# Side-chain changes in a minibinder against a thioredoxin family protein

The target is a thioredoxin family protein from *Guyparkeria* sp.

Target sequence: MSDLENVEADLAYMQEQQIPMLLFFHATYCTYCQTVDDEFLQTMAESEEYDGRLIIRRVEIDSELPEIEWQGTSYTPVEFARLQGVELVPEVIYFAPDGKQVVDEIKGVTVPDFYPQYLDKRLRAAERCIEDPTLDVCTDGIDQPRRDLTSTD

Starting binder sequence: NIITPENADFLATIHIGGRYWDIYWRDGRVRIEADDGRVYEAAAPETDPNEMLDALREFIRQLQ

Predicted structure:
Amino acid sequence: MSDLENVEADLAYMQEQQIPMLLFFHATYCTYCQTVDDEFLQTMAESEEYDGRLIIRRVEIDSELPEIEWQGTSYTPVEFARLQGVELVPEVIYFAPDGKQVVDEIKGVTVPDFYPQYLDKRLRAAERCIEDPTLDVCTDGIDQPRRDLTSTD
Amino acid sequence: NIITPENADFLATIHIGGRYWDIYWRDGRVRIEADDGRVYEAAAPETDPNEMLDALREFIRQLQ
Repeated sequence: MSDLENVEADLAYMQEQQIPMLLFFHATYCTYCQTVDDEFLQTMAESEEYDGRLIIRRVEIDSELPEIEWQGTSYTPVEFARLQGVELVPEVIYFAPDGKQVVDEIKGVTVPDFYPQYLDKRLRAAERCIEDPTLDVCTDGIDQPRRDLTSTD
Repeated sequence: NIITPENADFLATIHIGGRYWDIYWRDGRVRIEADDGRVYEAAAPETDPNEMLDALREFIRQLQ
């Protein structure tokens, strides 16, 4: 699990492996973000159950570094998060290999004891969306406009 | 009942106007704490977090 640094490199790897990316937005001022990172996401990243099923990337939305290469331009994490419409932390967003967001976001921490189940449920749905992007779950509840890492609209 | 970080069913932090706001939700109510010590409570439906956040964002902007 690492900071997002090169969007196109990650998308290419996801396309090769046919796996989603879990993009985790957090901030230095956010206490509960540390719990999500250290306890839930780190555990997921170290678990053999999830090996080869996703990549996990972080964006620290109040930080200037590391810079994020995206479509030939370097962005700060602050700028990237703003372009993705992220204002609330913690937030988890899943992306498919085609660069489009799949499944609804996990905004904040709802019932913390069940947060790992919410991560797993979204992952399973994202895997289904890679196989069949026409499923309702792939776009139900997604913030509009739908995020697309291959577009700067 | 007073909403606390320990009994909340939803927790988040949002940054608006150069300060951060902690948000705690439970049983149709929301508590918002600014980093300067201001505290607000209101009724919030049990519905979509996006609708709650839009309302809170507007409320916070009107305080500015």

All structures and binding outcomes described here are computational predictions, not measurements.

## L11P

Binder L11, in the first strand, touches target Y32 and P112 and forms a backbone hydrogen bond with target V109. Changing it to proline gives a large predicted loss, so the starting design remains the parent. The mutant has no reliable placement, probably because proline lacks an amide hydrogen and disrupts strand pairing.

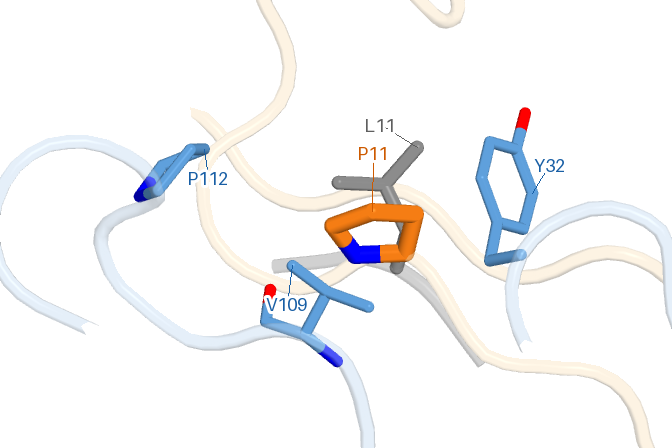
L11P near target Y32, V109 and P112, with the old side chain gray, the new one orange and target residues blue. Only one of the repeated predictions is pictured each time, with dashes for its possible hydrogen bonds; a bond that most other predictions lack is treated as absent in the text.

## I2F and H15P

Binder I2 lies in a loop without lasting target contact, while H15, in the first strand, rests against target Y29. With both changed, the modelled interface improves, and this mutant becomes the parent. P15 still meets Y29, but the binder shifts: its F10 leaves target K107, G108 and T110 for Y32, its P49 reaches target T110, and its N50 bonds to the backbone of target E105. Proline may favor this arrangement, though neither change is tested alone.

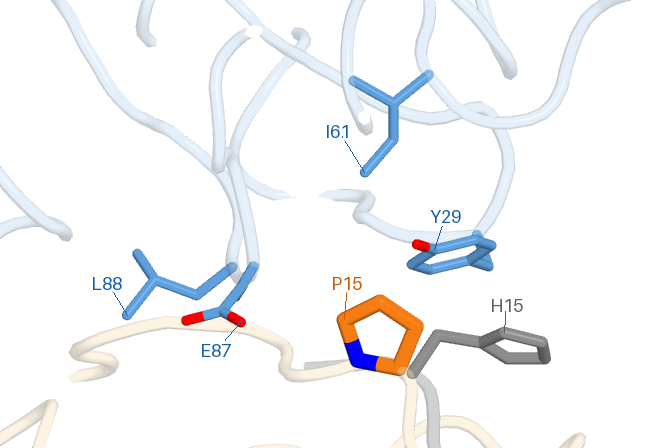
H15P with target Y29, I61, E87 and L88.

## F10M and R57F

Binder F10 lies against target Y32, and the helical R57 forms a salt bridge with target E87. Replacing both is expected to reduce affinity, and the parent is kept. M10 only grazes target V109 and T110, F57 touches E87 without pairing its charge, and binder N50 loses its bonds to the target backbone. Any of these losses could contribute.

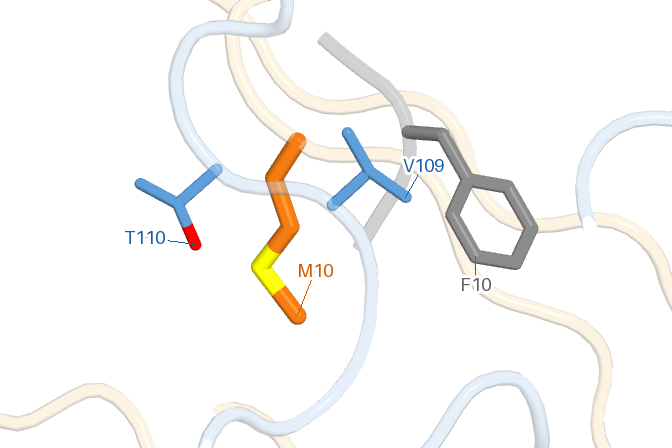
F10M beside target V109 and T110, with the old binder overlaid on the new pose.

## R57V

Binder R57, the salt-bridge partner of target E87, now becomes valine. The predicted effect is positive, and the change is carried forward. V57 keeps contact with E87, while binder R61, one helical turn along, takes over the salt bridge. The smaller residue plausibly makes room for this exchange, although binder D54 also ends up near the like-charged E87.

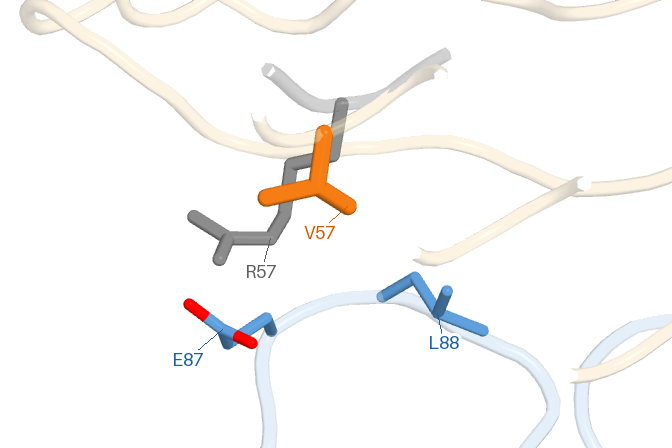
R57V with target E87 and L88.

## L11F

Phenylalanine replaces binder L11, which in this parent bonds to the backbone of target V109 and touches T110. The modelled interface deteriorates sharply, so leucine stays. F11 preserves the bond and reaches target Y32, but binder F10 loses target C30 and Y32, and binder N50 loses target D104. The new ring may displace its neighbor.

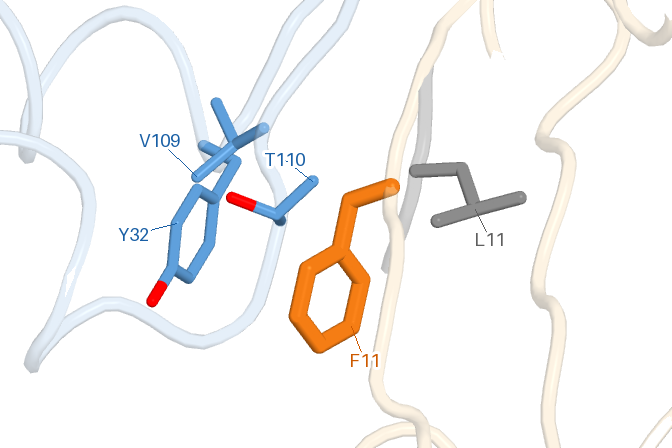
L11F with target Y32, V109 and T110.

## F10L, T13N and R61G

Binder F10 contacts target C30 and Y32, binder T13 touches target Y29 and pairs with the V89 backbone, and binder R61 bridges to target E87. Changing all three brings a large predicted loss, and none is retained. The model cannot place the mutant with confidence, perhaps because an aromatic contact and a salt bridge disappear together.

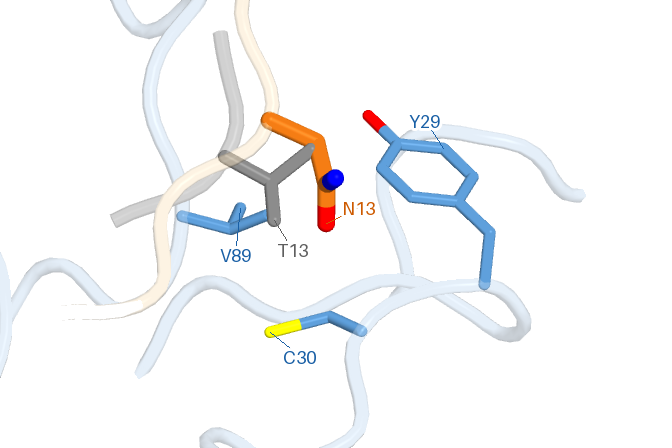
T13N with target Y29, C30 and V89.

## F10H, T13I and L53V

This mutant alters binder F10 and T13, which cover target Y29, C30 and Y32, and the helical L53, which leans on target L88 and K107. By the model, it is far less likely to bind, and the parent stands. No dependable pose emerges. A more polar ring and a shorter helix side chain may weaken packing, but the three effects cannot be separated.

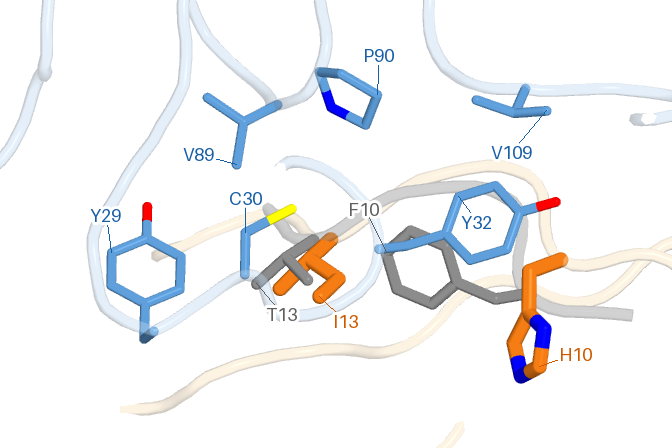
T13I and F10H with target Y29, C30, Y32, V89, P90 and V109.

## L11E

Glutamate replaces binder L11 beside target V109 and T110. The predicted effect is strongly negative, and the change is dropped. The backbone bond survives, but the pose shifts: E11 meets target Y32, binder F10 loses target C30 and Y32, and binder P49 leaves target T110. As with phenylalanine, strand pairing alone seems insufficient; leucine's shape and nonpolar character may help seat its neighbors.

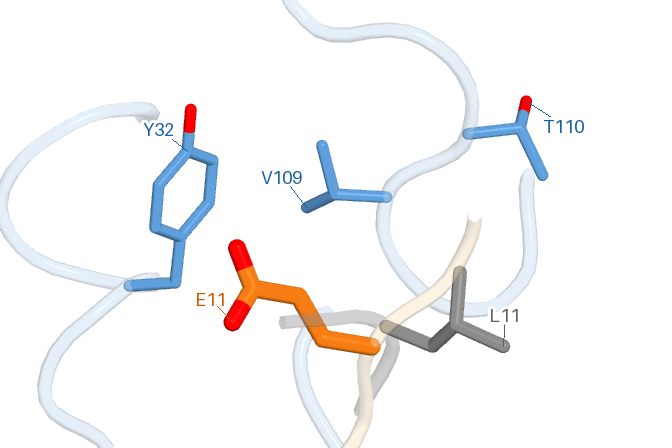
L11E with target Y32, V109 and T110.

## L11E, L53Q, V57A and R61Y

Here L11E joins changes to three binder helix residues: L53, against target L88 and K107, and V57 and R61, both at target E87. The combination is expected to reduce affinity greatly and is discarded. The binder finds no convincing position, consistent with L11E's predicted cost alone plus the removal of hydrophobic packing and a salt bridge.

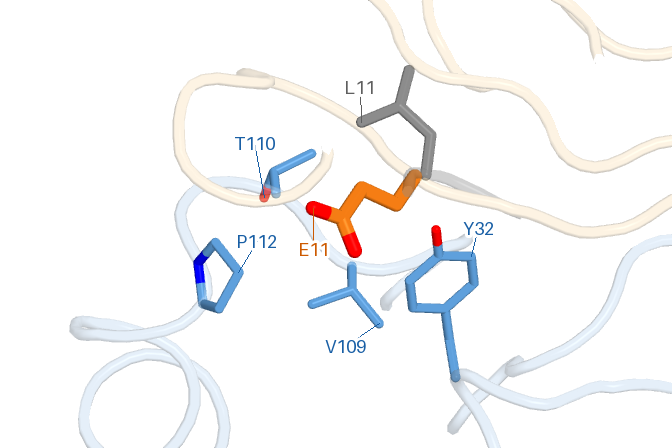
L11E with target Y32, V109, T110 and P112.

## F10E, P15V and R61Q

In the parent, F10 touches target C30 and Y32, P15 touches target Y29, and R61 pairs with target E87. With these three replaced, the modelled interface deteriorates severely, leaving the parent in place. The pose becomes uncertain. Placing a charge at an aromatic packing site while removing another from a salt bridge is a plausible cause.

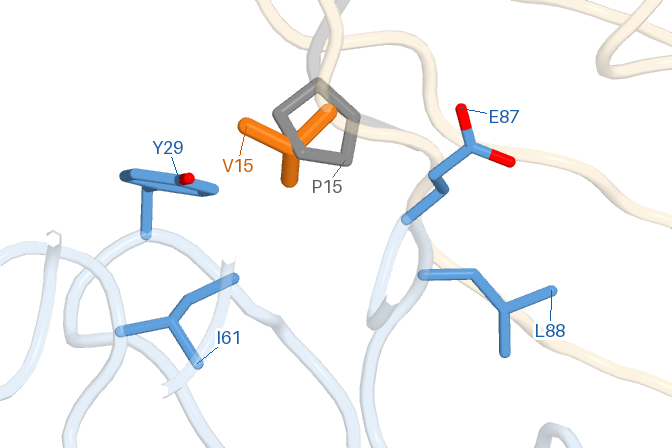
P15V with target Y29, I61, E87 and L88.

## D54N

Binder D54, on the helix, forms a salt bridge with target K107 but sits near the acidic target residues E87 and D143. Changing it to asparagine has an essentially neutral predicted effect, and aspartate is kept. N54 hydrogen-bonds to K107, so relief from repulsion may offset the lost charge pair.

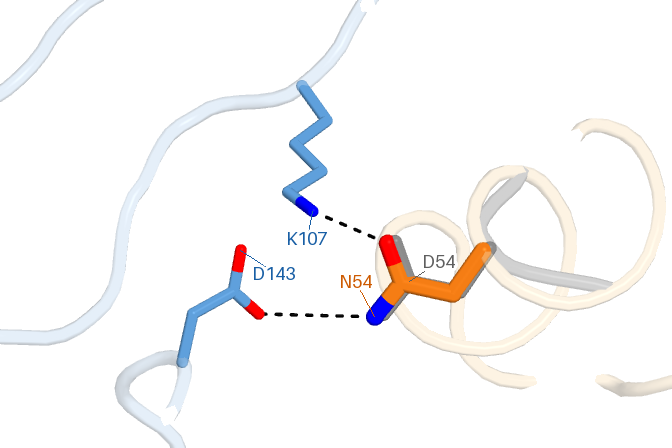
D54N with target K107 and D143.

## A8G, Y20L and E51L

Binder Y20, in the second strand, touches target Y29, whereas the binder's loop residue A8 and helical E51 make no persistent contact. Together the changes yield a predicted gain and define the new parent. L20 still meets Y29, G8 and L51 remain out of steady contact, and binder D54 is no longer close to target E87. Reduced repulsion may help, but the contacts offer no clear explanation.

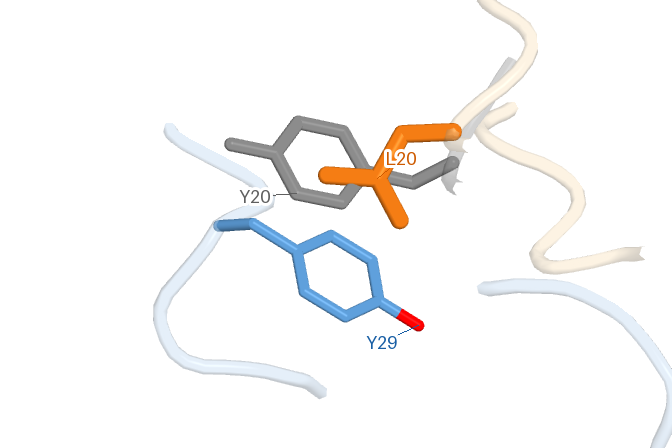
Y20L with target Y29.

## D9L, L11A and T13I

All three changes fall in the binder's first strand, where D9 has no stable partner, L11 pairs with target V89's fellow backbone partner V109, and T13 pairs with target V89 and touches Y29. The mutant is much less likely to bind, by the model, and is not kept. Its placement is unresolved. Earlier single changes make the loss of L11 a reasonable suspect.

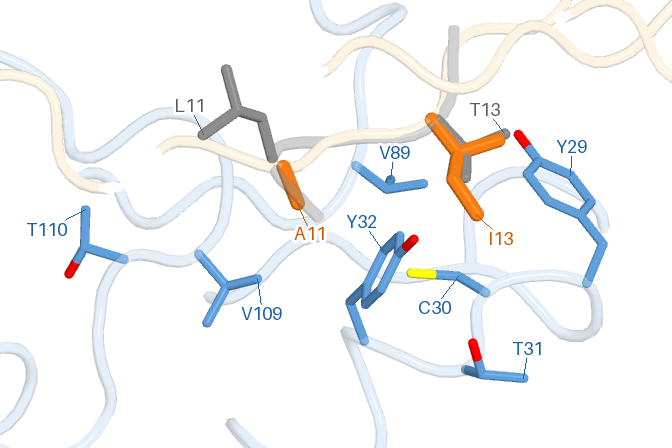
T13I and L11A with target Y29, C30, T31, Y32, V89, V109 and T110.

## L11M, P49L, L53V and R61Y

Binder L11 pairs with target V109; on the binder helix, P49 meets target T110, L53 meets target L88 and K107, and R61 meets target E87. Replacing all four causes a large predicted loss, and the parent is unchanged. No credible pose remains, possibly because strand and helix are disturbed at once.

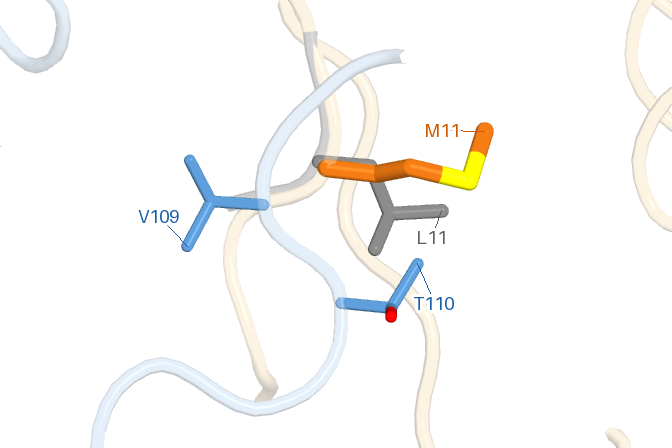
L11M with target V109 and T110.

## D9R, T13I, W21Y and Y40W

Of these binder strand residues, only T13 consistently engages the target, at Y29 and the V89 backbone. The four changes are expected to enhance affinity and pass into the parent. R9 hydrogen-bonds to the backbone of target T110 and lies along V111 and P112. I13 keeps threonine's contacts and adds target C30, while Y21 and W40 make no lasting contact. The added contacts probably explain the gain, though no change is isolated. T13I, present in two earlier losses, is evidently tolerated here.

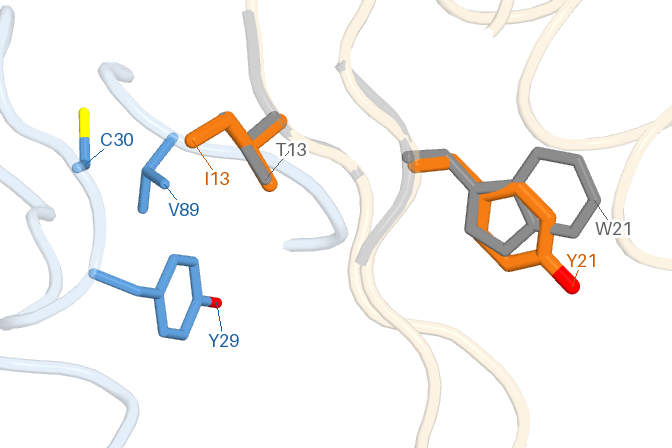
T13I and W21Y with target Y29, C30 and V89.

## N50A

Binder N50, on the helix, hydrogen-bonds to target D104 and the backbones of E105 and K107, and also rests against K107. Shortening it to alanine has a negative predicted effect, so asparagine stays. A50 merely brushes K107, and the loss likely reflects a methyl group's inability to form those bonds.

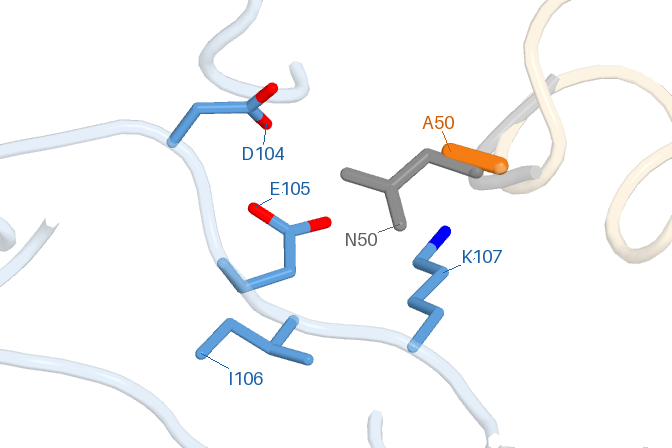
N50A with target D104, E105, I106 and K107.

## The resulting design and what the target favors

The best design carries I2F, A8G, D9R, T13I, H15P, Y20L, W21Y, Y40W, E51L and R57V. Its interface is confidently modelled and represents a large predicted gain over the start.

Final binder sequence: NFITPENGRFLAIIPIGGRLYDIYWRDGRVRIEADDGRVWEAAAPETDPNLMLDALVEFIRQLQ

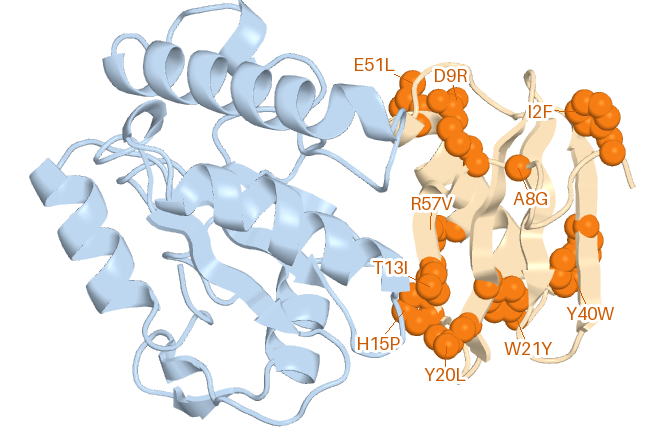
The final complex, with the target pale blue, the binder pale orange and side chains that differ from the start as orange spheres.

The predictions favor a binder strand whose positions 11 and 13 pair with the backbones of target V109 and V89. Leucine is preferred at 11, where proline, phenylalanine and glutamate each bring large predicted losses. Evidence from combined changes also supports phenylalanine at 10 against target Y32, isoleucine at 13 against target Y29 and C30, and arginine at 9 along target T110 to P112.

On the binder helix, they favor a hydrogen-bonding asparagine at 50 and a compact valine at 57, with R61 supplying the positive charge for target E87. Position 54 accepts aspartate or asparagine. Leucine at 53 appears to suit target L88, although it, like R61, is changed only in combination. The model disfavors replacing L11, removing the polar group of N50, and combinations that give up the F10 phenyl ring or the salt bridge to target E87.